The target is a phosphopantetheine-binding protein from Streptomyces, or possibly one domain of it.

Target sequence: MIGDSQRIALESASVAEAVAGHAEVVDSLCIPGSDGSRPLIVVKSKGYLTAAELRRHCGESGMDAEFDVLLVDELPTSDVAALDSARLSVDAAPGTLFRFEAPQGEIETELVSLWERVLDFTPISVVDDFVDVGGDSLVALEIAMAIARRWNVNVDLVDLVDASSVRNLAALVNAAQANQ

The starting design is a 68-residue helical minibinder: MTKEEAREKMESKEPPFLQRMAEKMEAMTPEQFESHVDSWAMLFTMLFGEDFADVLRAVWYEDQAAKA

The two are predicted to dock like this:
Amino acid sequence: MIGDSQRIALESASVAEAVAGHAEVVDSLCIPGSDGSRPLIVVKSKGYLTAAELRRHCGESGMDAEFDVLLVDELPTSDVAALDSARLSVDAAPGTLFRFEAPQGEIETELVSLWERVLDFTPISVVDDFVDVGGDSLVALEIAMAIARRWNVNVDLVDLVDASSVRNLAALVNAAQANQ
Amino acid sequence: MTKEEAREKMESKEPPFLQRMAEKMEAMTPEQFESHVDSWAMLFTMLFGEDFADVLRAVWYEDQAAKA
């Protein structure tokens, strides 16, 4: 029987292979998750690449795409332990750390579902930037209208886009309901 | 709007959305950049006027040429 540690290592190797297949990825490294932490994918890209796009790409291959991403200018060749420790502190990370966070509560859960449907983009972390998941002016309008229908509150387009994330948008919806 | 006015808006922290977009656009290819400008053109027009997108293109290509 394959144990949890061996299964996690096999799944991480498959994710690493899918990541390496992305056209924008120059070099990458996968640090398996442990003690409740998600796997960490460390990536050097040619140019513009987002954590959300990387997760979407891996999800299309059938991989578990709910991983953290560290975008770096250079992969350190031998210091995996330092990278593993860095995921505990955004300020100390040797690059830009993008955590995957699942929805909490009903409004965040419904908003993730709404965004995934309207954007045809999955998976979506509740802290992903709306721009990074394929957001645009028309999608923002559609989301605002769906919020009005579901929660009977009006969120103007600028506030929606400035909120950036599902988490922040959920906070706006909560606040707007409280003021009714 | 002048190019200089557009640069000042993109470098400011207000509104937060524009600053976020400017930062992302810095690393884009021309193809990615044009797609993003087209996708956001309605909101840009609502906030900054009908010529903002064209001025933004002029500024962006100027900055890209300076990096070459």

The site on the target combines nonpolar residues (F130, V131, L138, L157, V158, V161) with acidic ones (D129, D132, D136, D162). It also includes S137 in a helix and Y48, G135 and S164 in loops. The binder faces it mainly with helices 2 and 3.

All structures and outcomes here reflect a computational model's view of the interface, and none is a laboratory measurement. Each variant is made from the current lead, initially the starting design, and compared with it.

## Variant 1: H36N and W40D

The H36N/W40D variant is predicted to bind far less avidly than the current lead. Both positions lie in binder helix 3. H36 only grazes the target's Y48 and V131, whereas W40 rests against target residues F130, V131, G135, D136, S137 and V161 and hydrogen bonds with G135 and S137. The variant has no reliable modelled pose. Trading a large aromatic ring for a carboxylate in nonpolar, acid-flanked surroundings is the likelier cause, but the two mutations are not tested separately.

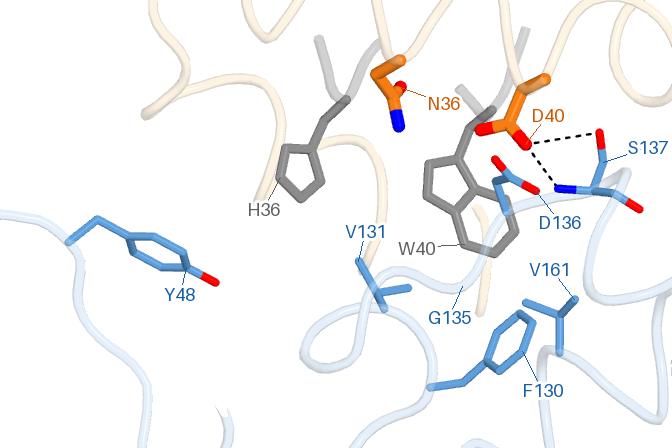
W40D and H36N near target residues Y48, F130, V131, G135, D136, S137 and V161, with old side chains gray, new ones orange and target residues blue. Dashes in these pictures mark polar contacts in a single prediction; the text goes by what most predictions agree on, which may be fewer bonds.

## Variant 2: S39D

With S39D, the binder is a much weaker predicted hit than the current lead. S39, in helix 3, sits against the target's D136 and shares a backbone hydrogen bond with its S137. The new aspartate places a negative charge beside D136, and repulsion probably follows. Binder W40 also loses its backbone hydrogen bond to S137, and binder M42 loses contact with target L138. A new hydrogen bond from binder Q32 to the target's Y48 backbone does not compensate.

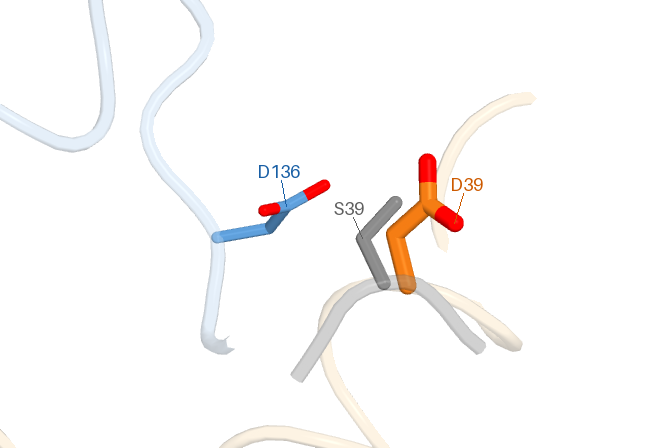
S39D beside target residue D136.

## Variant 3: D63K

The predicted effect of D63K on binding is neutral. Neither side chain at this position in binder helix 4 makes steady contact with the target, which may be why even a charge reversal is tolerated. The mutation is not carried forward.

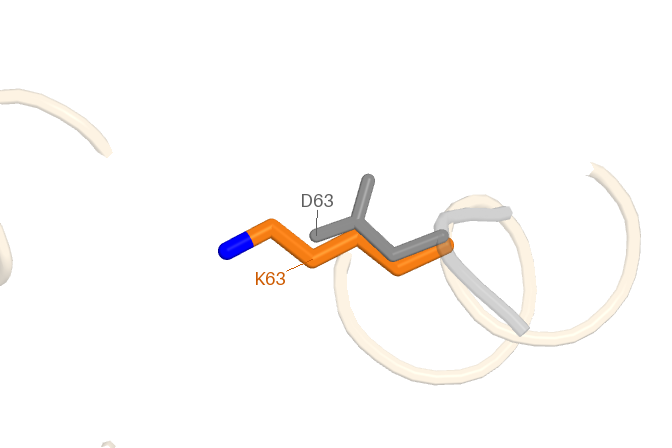
D63K, with no target residue close enough to be drawn.

## Variant 4: E34D

With E34D, the binder is expected to bind about as tightly as the current lead. Position 34 belongs to helix 3 but has no lasting contact with the target before or after. The mutation shortens the side chain while preserving its charge, and the lead keeps E34.

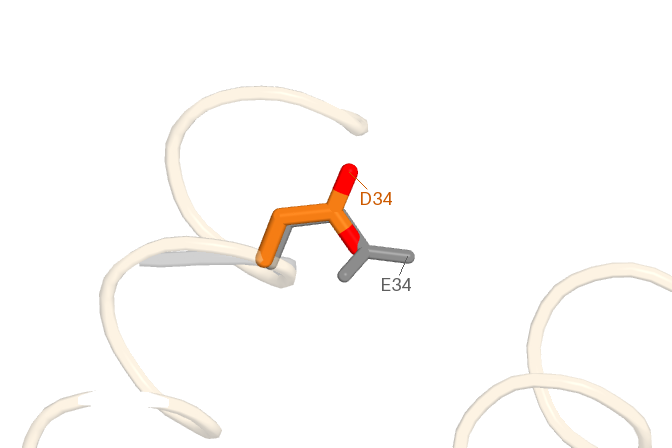
E34D, with no target residue within drawing range.

## Variant 5: P15H

The P15H variant's predicted grip on the target is far tighter than before. P15, in the loop preceding binder helix 2, only brushes the target's D162, and H15 forms no steady contact. Elsewhere, binder M46 gains nonpolar contact with target L157, while binder S39 loses contact with target D136. Removing a rigid proline may let the binder settle differently, although the contacts do not clearly account for so large a gain. This variant becomes the current lead.

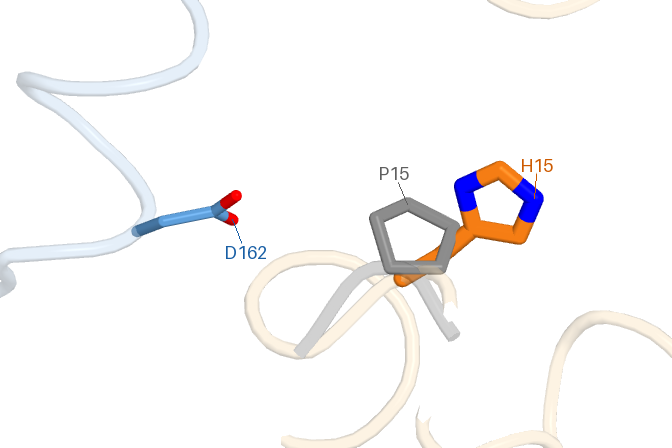
P15H near target residue D162.

## Variant 6: R20F and M28V

The R20F/M28V variant is likely to bind much less avidly than the current lead. R20, in binder helix 2, forms a salt bridge with the target's D129, hydrogen bonds to the backbone of its V161 and lies against its S164. M28, in the following binder loop, contacts target Y48. No dependable pose emerges for the variant. Phenylalanine can supply neither of the arginine's polar interactions, and valine has less reach than methionine, so either mutation could contribute.

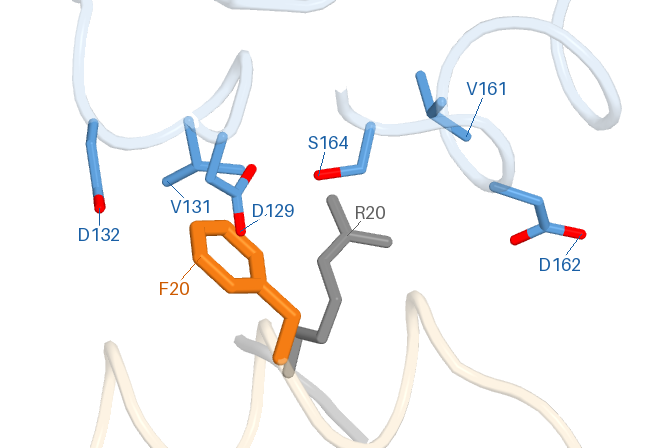
R20F, with the variant laid onto the earlier design's pose, among target residues D129, V131, D132, V161, D162 and S164.

## Variant 7: A27K

A27K gives a weaker predicted hit than the current lead. A27, at the end of binder helix 2, lies against the target's Y48 and shares a backbone hydrogen bond with it. Lysine keeps the contact but loses the bond. Binder L43 also loses contact with target V161, while binder R20 and S39 gain contact with target D129 and D136, respectively. The longer side chain may fit poorly where the two backbones come close.

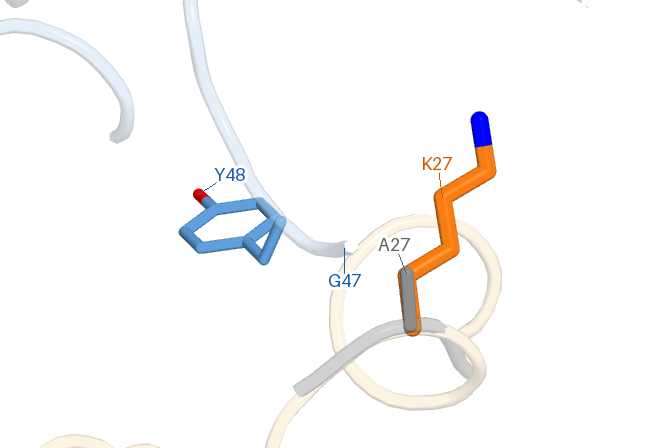
A27K next to target residues G47 and Y48.

## Variant 8: P30A and A68Q

The computed effect of P30A with A68Q is an improvement in binding. Position 30 lies near the start of binder helix 3 and position 68 is the C-terminus, and neither has steady contact with the target before or after. The contacts therefore do not explain the gain, and it cannot be assigned to either mutation. Both join P15H in the new current lead.

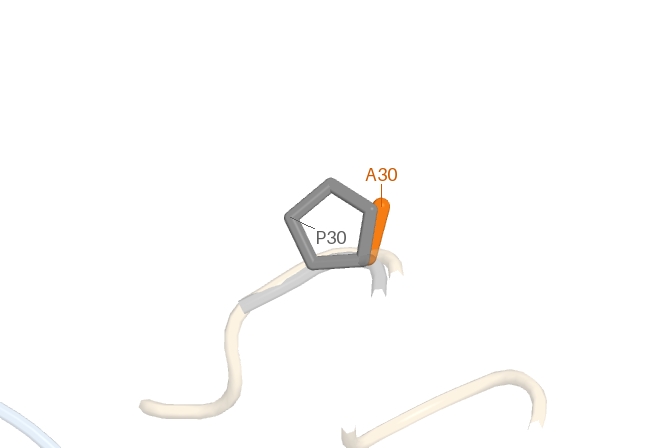
P30A, with no target residue near enough to be shown.

## Variant 9: K13S and V55A

With K13S and V55A, the binder is predicted to bind far more loosely. K13 is in a binder loop and V55 in helix 4, and neither the old nor the new residues engage the target steadily. The smaller side chains might weaken the binder's own fold, but the contacts offer no explanation and the two mutations cannot be separated.

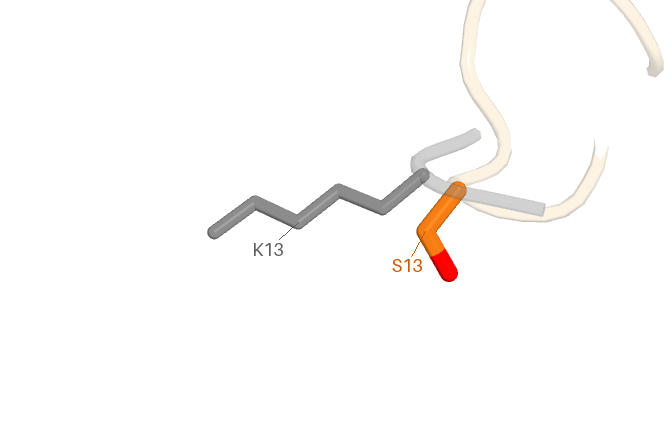
K13S, with no target residue close enough to appear.

## Variant 10: A27L

The A27L variant's modelled grip is looser than that of the current lead. Leucine preserves both the contact and the backbone hydrogen bond with the target's Y48. However, binder F17, Q32 and W40 lose contact with target V131, Y48 and S137, respectively, while binder R20 gains contact with target D129. Since both lysine and leucine fare worse, added bulk is a more plausible common cause than charge or loss of the hydrogen bond.

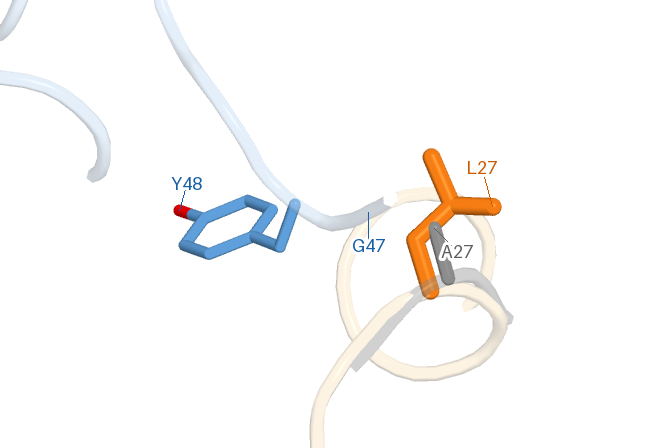
A27L beside target residues G47 and Y48.

## Variant 11: R20Q

The R20Q variant is expected to bind far less avidly than the current lead. No trustworthy pose is obtained. Glutamine can donate hydrogen bonds, but it is shorter than arginine and cannot form the salt bridge with the target's D129. Polarity alone appears insufficient for a position that also reaches the target's V161 backbone and S164.

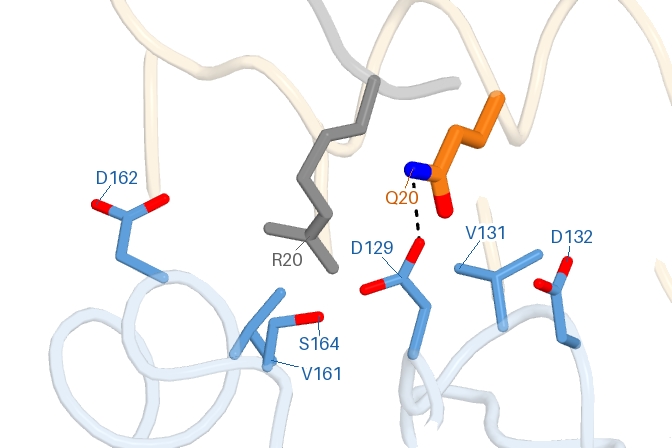
R20Q among target residues D129, V131, D132, V161, D162 and S164.

## Variant 12: M28L

With M28L, the binder is a far weaker predicted hit. Leucine still contacts the target's Y48 from the binder loop, but the contacts of helix 3 change. Binder S39 loses its backbone hydrogen bond with target S137, and binder W40 loses both its contact with target F130 and its hydrogen bond to target G135. New contacts from binder L43 to target D136 and S137, and a hydrogen bond from binder H15 to target D162, do not offset this. A branched side chain may seat the binder differently from flexible methionine.

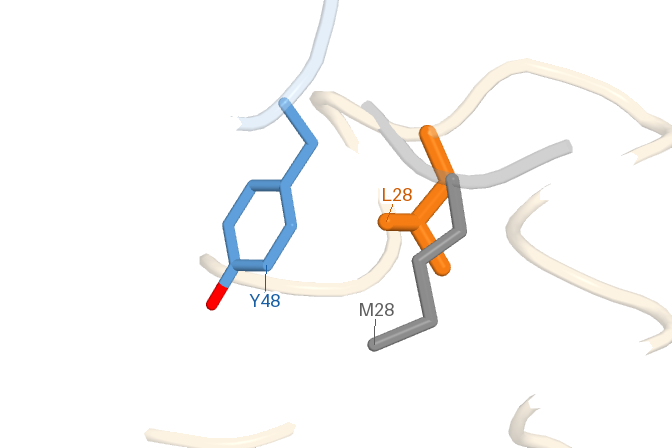
M28L against target residue Y48.

## Variant 13: R20F

The predicted effect of R20F alone is a large reduction in binding. As in variant 6, the pose cannot be assigned with confidence, so this mutation is sufficient for a large loss without M28V. The bulky ring offers neither a charge for the target's D129 nor a hydrogen bond donor for its V161 backbone. Together with R20Q, this suggests that the position depends on arginine's charge and reach.

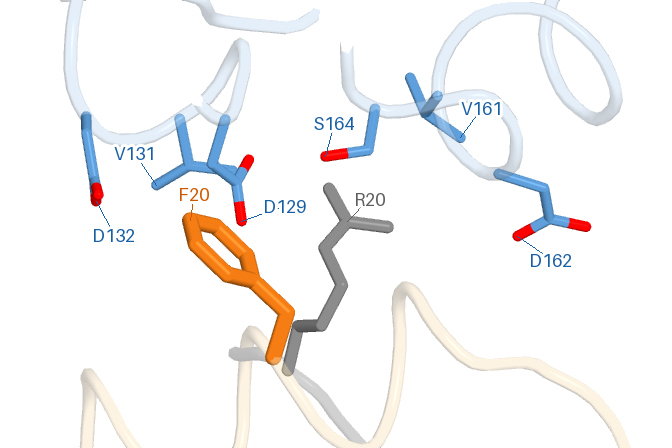
R20F among target residues D129, V131, D132, V161, D162 and S164, with the variant laid onto the earlier design's pose.

## Variant 14: A27V

With A27V, the binder is modelled to bind much more loosely than the current lead. Valine touches the target's Y48 but loses the backbone hydrogen bond. Further along helix 2, binder R20 lies against target D129 without its salt bridge and loses its hydrogen bond to target V161. Binder F17 loses its hydrogen bond to target D162, which binder H15 now engages. Bulk again seems unwelcome at position 27, and branching next to the backbone may make valine especially disruptive.

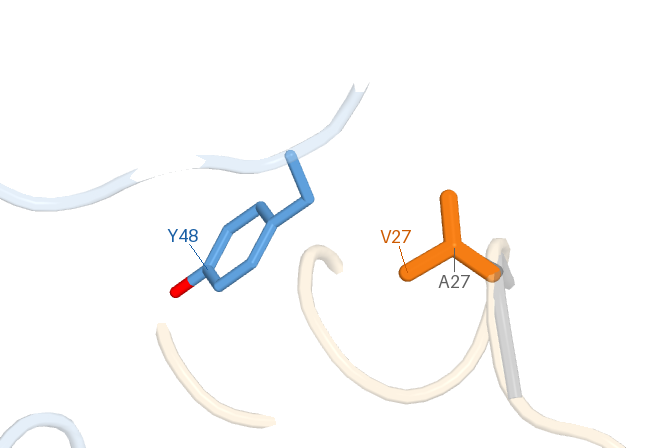
A27V near target residue Y48, with the old binder laid onto the new pose.

## Variant 15: Q64R

The Q64R variant's predicted grip is far looser than before. Position 64, in binder helix 4, has no steady target contact with either side chain. Nevertheless, binder S39 loses its hydrogen bonds to target S137, and binder W40 loses contact with target F130. Binder K24 and Q32 gain hydrogen bonds to target Y48, and binder L43 gains contact with target S137. The contacts do not reveal how the mutation causes this rearrangement.

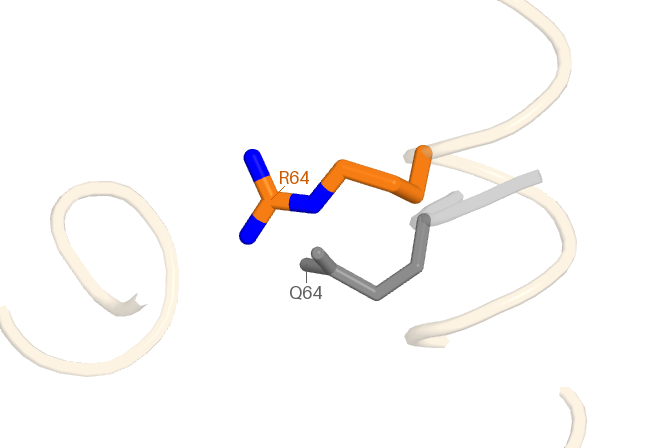
Q64R, with no target residue close enough to be drawn.

## Variant 16: F17I and R20A

The F17I/R20A variant is likely to bind much less avidly than the current lead. F17, in binder helix 2, covers the target's V131 and V161 and hydrogen bonds through its backbone to target D162. The variant yields no reliable pose. Alanine cannot reproduce the polar interactions of R20, which could be enough given the other mutations at that position. The effect of F17I itself remains unknown.

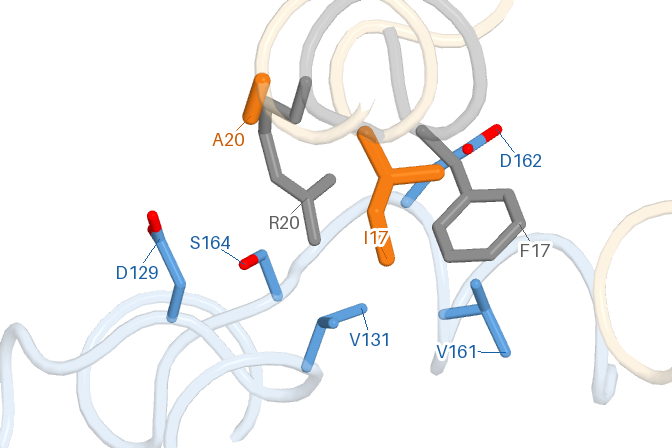
F17I and R20A near target residues D129, V131, V161, D162 and S164.

## Variant 17: P16V

P16V gives a much weaker predicted hit than the current lead. P16, at the start of binder helix 2, rests against the target's D162. Valine replaces this contact with a backbone hydrogen bond to D162, but neighbouring binder F17 loses contact with target V131. The proline ring may help set the start of the helix so that F17 reaches both target valines.

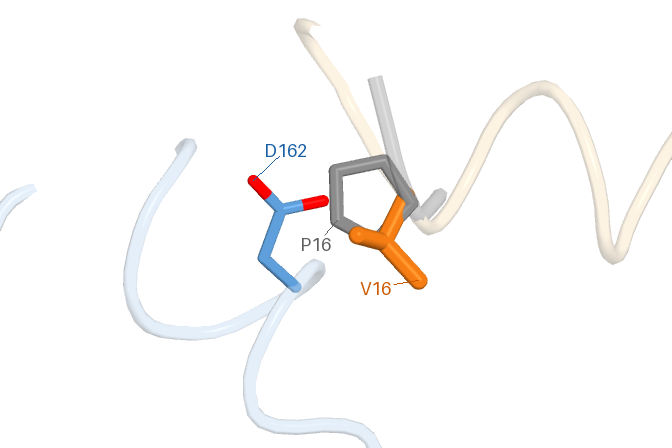
P16V beside target residue D162.

## Final design and target preferences

The best design is variant 8, which carries P15H, P30A and A68Q. It has a confidently modelled interface and is predicted to bind far better than the starting design.

Final sequence: MTKEEAREKMESKEHPFLQRMAEKMEAMTAEQFESHVDSWAMLFTMLFGEDFADVLRAVWYEDQAAKQ

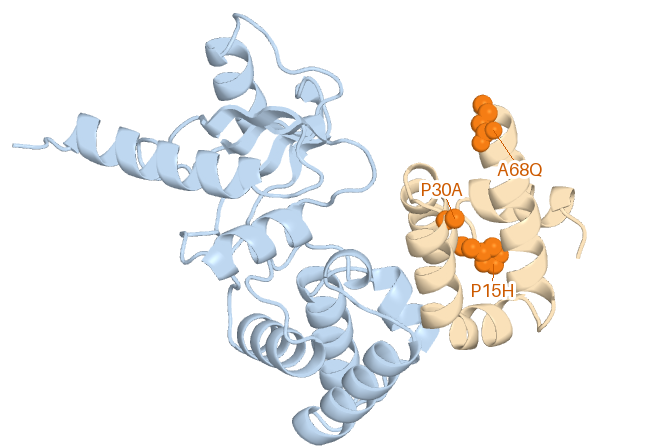
The final complex, with the target pale blue, the binder pale orange and side chains that differ from the start shown as orange spheres.

The predictions favor a nonpolar centre bordered by positive charges that meet the target's aspartates. Binder W40 provides a large aromatic surface across target F130, V131 and V161. Binder F17, M21, L43, M46 and L47 add nonpolar cover over the target's V131, V161, L157 and V158, although none of these binder residues is varied alone. Arginine is favored at binder position 20 to bridge target D129 and the V161 backbone, and binder K24 pairs with target D129 and D132.

At the edges, the preferred binder residues are a small alanine at 27 and a flexible methionine at 28 against target Y48, proline at 16 against target D162, and a neutral serine at 39 beside target D136 and S137. Histidine is preferred to proline at binder position 15, despite making no steady contact.

The predictions argue against an acidic side chain beside target D136, added bulk at binder position 27 and loss of binder R20. They also caution against assuming that positions outside the interface are free to change, since mutations there range from beneficial to strongly unfavorable.